Fitting a helical minibinder to an anti-sigma factor antagonist

A surface that mixes hydrophobic side chains with hydroxyls and charges poses a chemical problem: a binder has to cover the greasy parts without stripping polar groups of water and leaving them unpaired. The target here, an anti-sigma factor antagonist from Nocardioides, presented such a surface to a 65-residue minibinder. All structures and binding outcomes below were computed, with no affinity measurements behind them.

Target sequence: MSPAESDPTPDEALSFDVSIGERACVISATGDIDITTAERLRTRLLELADEGHVNQVLAFEGDVFLDSVGLGALVSIRRRLHVLGGALVLACSNDVVLRLLRLTSLDKVVAVHPTVEEALDREFAG

Starting binder: MSREEWKAENLENFDEMRRNVRRNFREDLAEYRRRGASAEAEARLIRAYDHVERQIDEGEELIRQ

In the starting model, the binder's first helix ran from target R42 past S76 and R79 to T104 and S105, while its second helix met target I35, D67 to V69, L100 and L103. Each mutant was made from, and compared with, the reference, meaning the best design up to that point. All replacements were in the binder.

The first mutant combined Y to Q at position 49 with G to A at position 59, and its predicted affinity fell sharply. In the reference's second helix, Y49 rested against target L103 and G59 grazed target S68 and V69. The mutant could not be placed reliably on the target. Lost aromatic packing or crowding by the new methyl group could have been responsible, and neither replacement was kept.

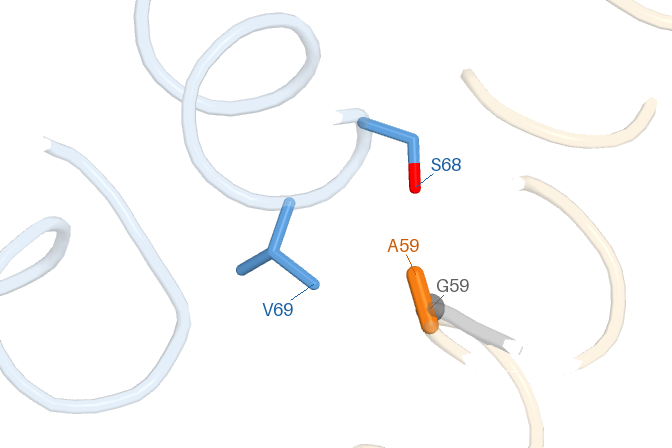
G to A at position 59, overlaid on the earlier pose near target S68 and V69, with the old side chain gray, the new one orange and target residues blue. Each close-up shows one of several predicted models, with close polar atoms joined by dashes; some don't hold up in repeat predictions, and the text doesn't count them.

Replacing N with S at position 24 and D with E at position 28 greatly weakened predicted binding. N24, in the first helix, had hydrogen bonded to target S105 and the backbone of L103, whereas D28 only brushed target R102. No dependable complex emerged. Serine may have been too short to span those bonds, although the paired change left the cause open.

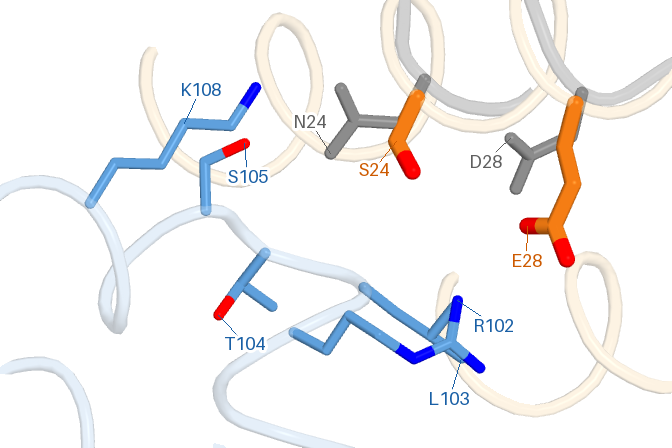
N to S at position 24 and D to E at position 28, overlaid on the earlier pose beside target R102 to S105 and K108.

For W to N at position 6, the computed verdict was much worse binding. This first-helix tryptophan made only glancing contact with target I35 and E39, yet with asparagine the binder had no convincing placement. Those light contacts alone did not explain so large a loss.

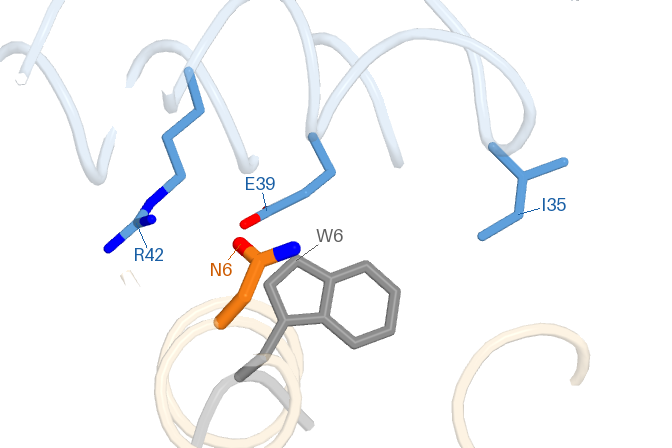
W to N at position 6, overlaid on the earlier pose near target I35, E39 and R42.

With W to Y at position 6, the modelled interaction was strengthened. Where tryptophan had skimmed the surface, tyrosine lay against target E39 and R42 and hydrogen bonded to E39. A ring tipped with a hydroxyl plausibly suited these residues, whose charges sit at the ends of hydrocarbon stems. This mutant became the reference.

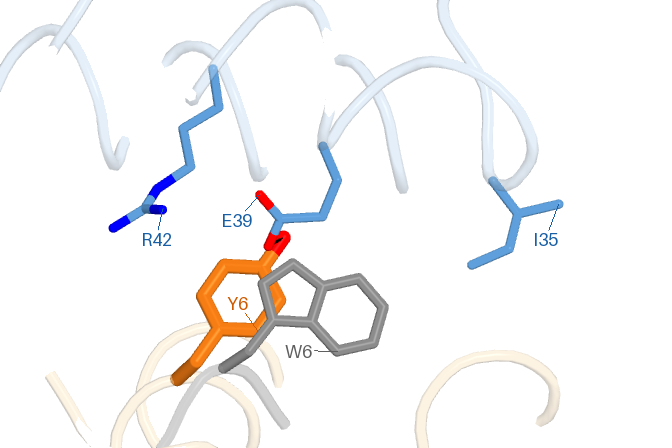
W to Y at position 6, with target I35, E39 and R42.

The mutant carrying F to Y at position 14 and E to D at position 16 had far lower predicted affinity. On the first helix, F14 had covered target S68 and V69, and E16 had formed a salt bridge with target R79. The mutant's bound position was uncertain. Burying a new hydroxyl or shortening the acid's reach might each have been costly.

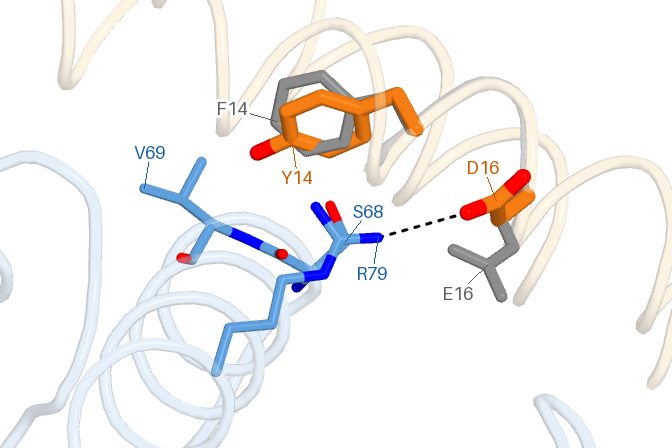
F to Y at position 14 and E to D at position 16, with target S68, V69 and R79.

On its own, F to W at position 14 severely weakened computed binding. Phenylalanine's fit against target S68 and V69 gave way to an unreliable model, suggesting that there was little room for a larger ring.

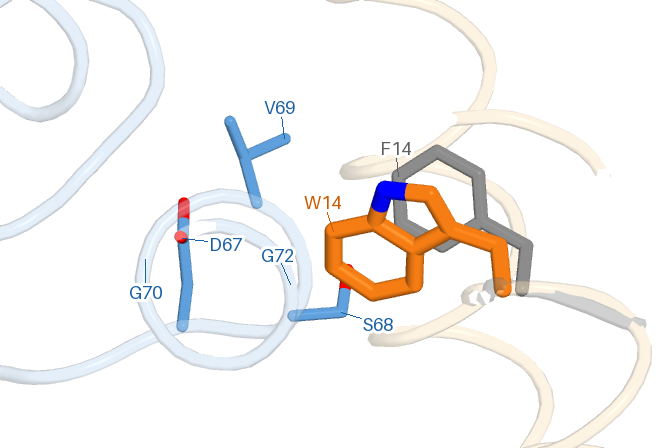
F to W at position 14, overlaid on the earlier pose beside target D67 to G70 and G72.

The prediction for Y to H at position 49 was much worse binding. Tyrosine had leaned on target L103, and the histidine mutant found no settled arrangement. A smaller, more polar ring probably made a poor partner for leucine, an explanation that would also fit the earlier glutamine.

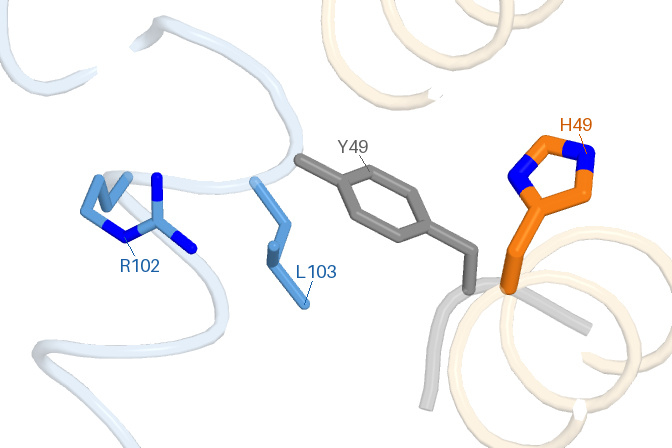
Y to H at position 49, overlaid on the earlier pose near target R102 and L103.

In the mutant with A to Y at position 48, the predicted interaction was weakened. This second-helix alanine had hardly reached target R99 and L103, and tyrosine packed against both. Elsewhere, binder I56 gained contact with target S68, but binder E16 lost its salt bridge to target R79. The bulky ring may have shifted the binder, so that local gains came at a distant cost.

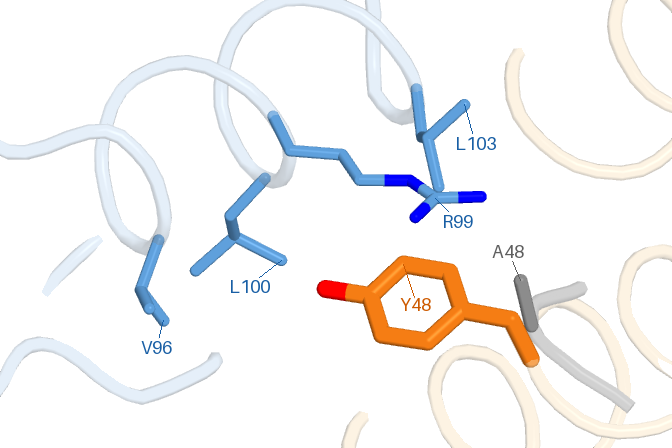
A to Y at position 48, with target V96, R99, L100 and L103.

Predicted affinity dropped steeply with V to D at position 21. Valine, on the first helix, had sat against target T104, and aspartate yielded no trustworthy complex. The likely penalty was removing a charge from water without supplying an opposite one.

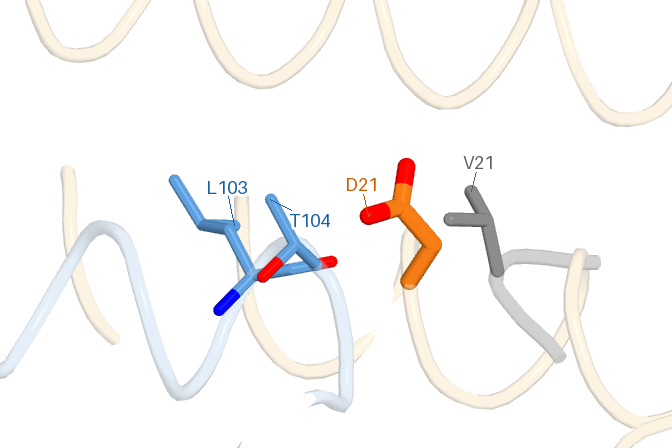
V to D at position 21, with target L103 and T104.

Changing Y to M at position 6 greatly weakened modelled binding. Methionine still touched target E39 but gave up the hydrogen bond to it and the packing on target R42. Together with the asparagine and tryptophan results, this suggested that the position preferred an aromatic ring, especially tyrosine's.

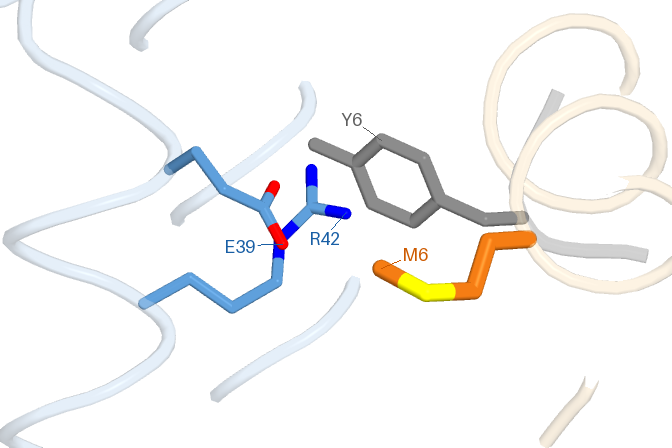
Y to M at position 6, with target E39 and R42.

For L to Q at position 62, the computed verdict was improved binding. Near the end of the second helix, glutamine lay against target I35 just as leucine had. Binder I63 gained packing on target I35 and V69, while binder N20 lost its packing on target T104. A polar tip may have let this helix end settle more favorably. Q62 joined Y6 in the reference.

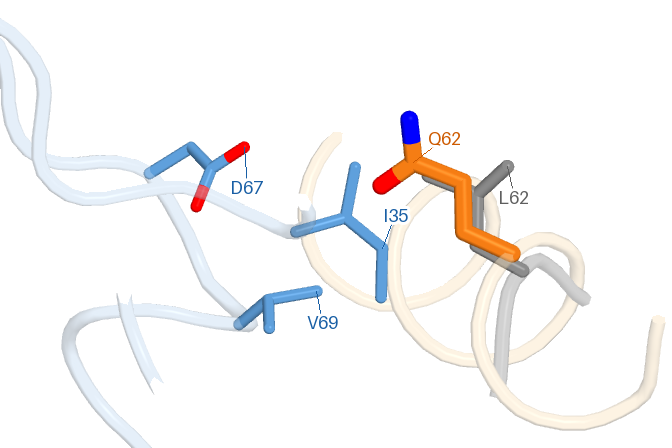
L to Q at position 62, with target I35, D67 and V69.

With N to E at position 24, the predicted interaction was weakened. Glutamate kept a hydrogen bond to target S105, packed against it and added a salt bridge to target K108. However, the bond to the target's L103 backbone disappeared, as did binder N20's bond to the T104 backbone. An amide can donate a hydrogen bond to a backbone carbonyl and a carboxylate cannot, which may have outweighed the new charge pair.

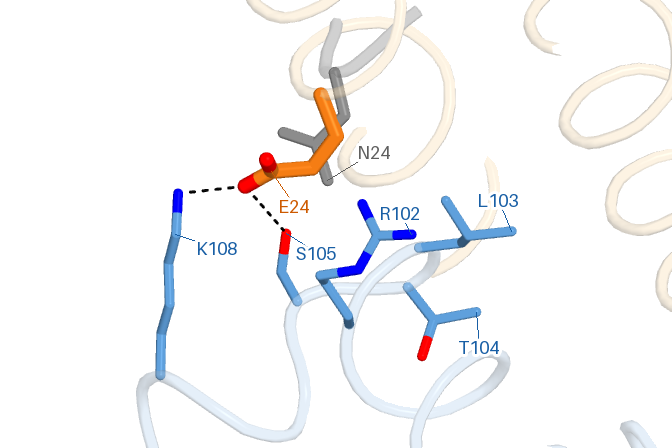
N to E at position 24, with target R102 to S105 and K108.

The mutant with N to L at position 24 showed a large decrease in predicted affinity. Leucine resembles asparagine in size, but its side chain could not reproduce the hydrogen bonds to target L103 and S105, and no reliable placement resulted. Polar bonding therefore seemed to matter more here than filling space.

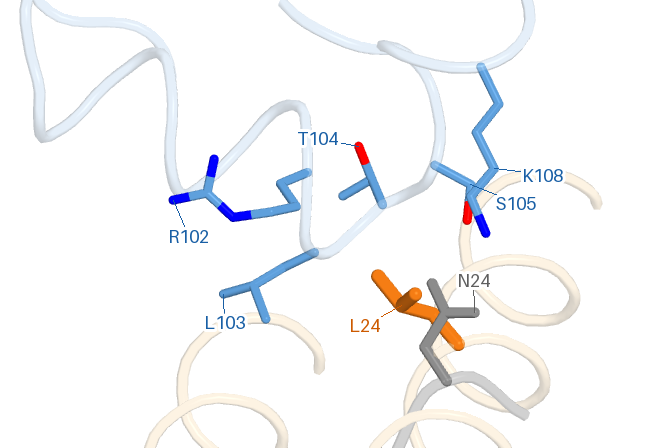
N to L at position 24, with target R102 to S105 and K108.

Changing V to I at position 21 weakened predicted binding. Both side chains rested on target T104, so the contacts offered no explanation, though the extra carbon may have crowded a snug fit.

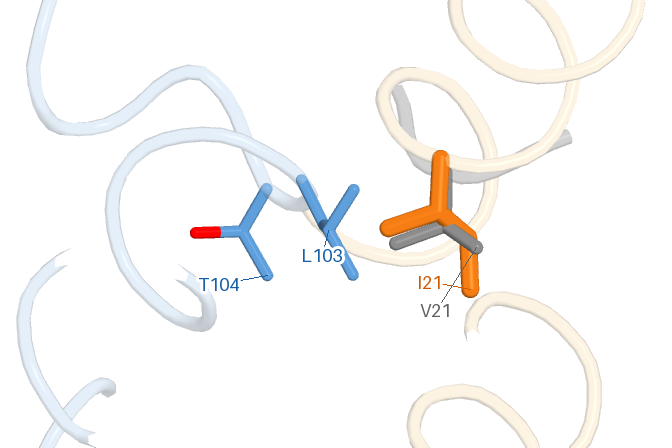
V to I at position 21, with target L103 and T104.

The prediction for N to M at position 10 was improved binding. Asparagine had made no lasting contact from this first-helix position, whereas methionine reached target V69, G72 and A73. Binder E9 also gained packing on target S76. Glycine and alanine leave a shallow hollow on a helix, which a flexible, nonpolar chain could plausibly fill. M10 was carried forward.

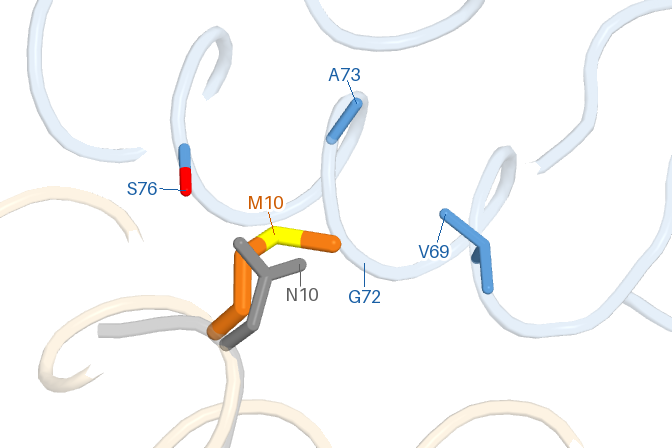
N to M at position 10, with target V69, G72, A73 and S76.

In the mutant pairing F to L at position 14 with A to E at position 48, the modelled interaction was strengthened. Leucine retained contact with target S68 but not V69. Glutamate packed against target R99 and L103, which alanine had only grazed, and formed a salt bridge with R99. Binder M17 gained packing on target S68 and T104, and binder Q55 on target D67, while binder E9 and I63 lost packing on target S76 and I35, respectively. Closer seating around the smaller leucine, the new charge pair or both could have helped. Both replacements entered the reference.

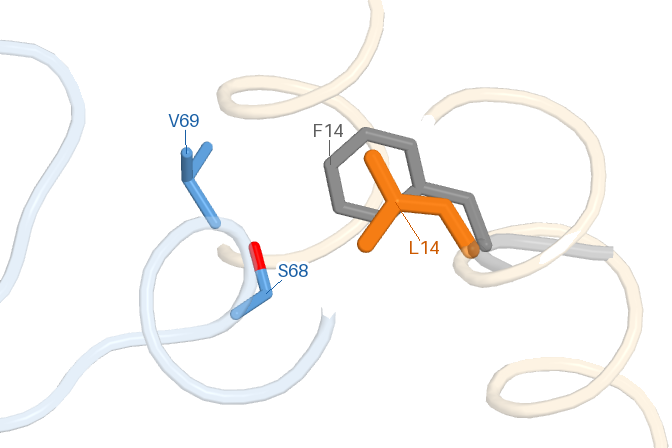
F to L at position 14, with target S68 and V69.

Predicted affinity was roughly maintained with R to Q at position 23. The first-helix arginine had only brushed target S105, and glutamine made no persistent contact, as might be expected at the rim of an interface. The reference stayed unchanged.

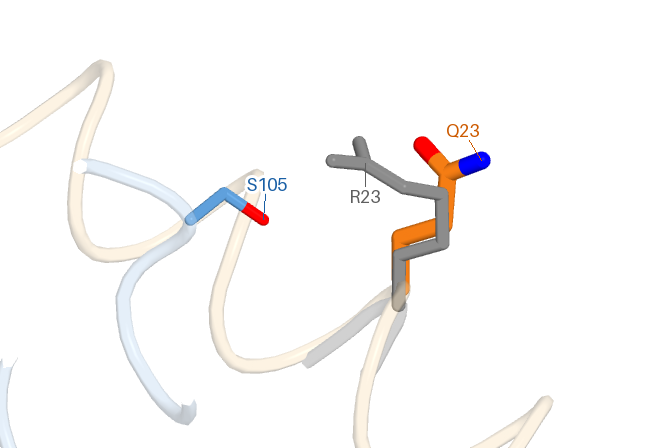
R to Q at position 23, with target S105.

The best design overall carried W to Y at position 6, N to M at position 10, F to L at position 14, A to E at position 48 and L to Q at position 62. It was predicted to bind far better than the starting binder, and its interface was modelled with confidence.

Final binder: MSREEYKAEMLENLDEMRRNVRRNFREDLAEYRRRGASAEAEARLIREYDHVERQIDEGEEQIRQ

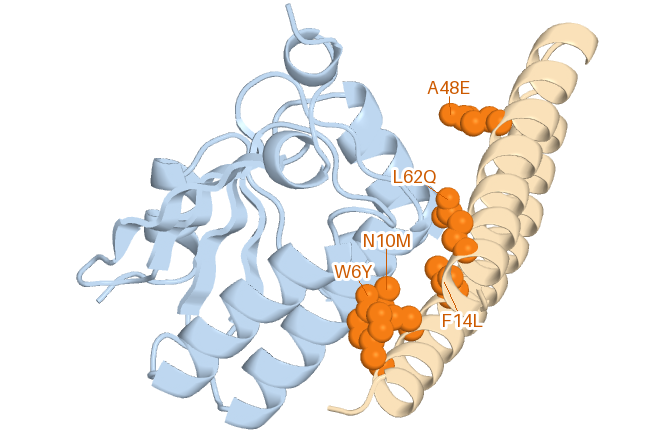
The final complex, with the target pale blue, the binder pale orange and side chains that differ from the start as orange spheres.

On the binder's first helix, the predictions favored tyrosine at position 6 against target E39 and R42, methionine at 10 over target V69, G72 and A73, compact valine at 21 against target T104, and asparagine at 24 for the target's L103 backbone and S105. Binder E9, N13 and N20 supplied further polar bonds and M17 added packing, though none was varied. The final model also paired binder R3 with target E39 and binder D28 with target R102.

On the second helix, the predictions favored tyrosine at 49 against target L103 and glutamine at 62 beside target I35, with binder V52, Q55, I56 and I63 completing the face. Glutamate at 48, opposite target R99, was favored in combination with leucine at 14. The predictions argued against larger rings at binder position 14, tyrosine at 48, smaller polar residues at 49, losing the ring at 6, adding negative charge or bulk at 21, and giving up the backbone hydrogen bond at 24, even in exchange for a salt bridge.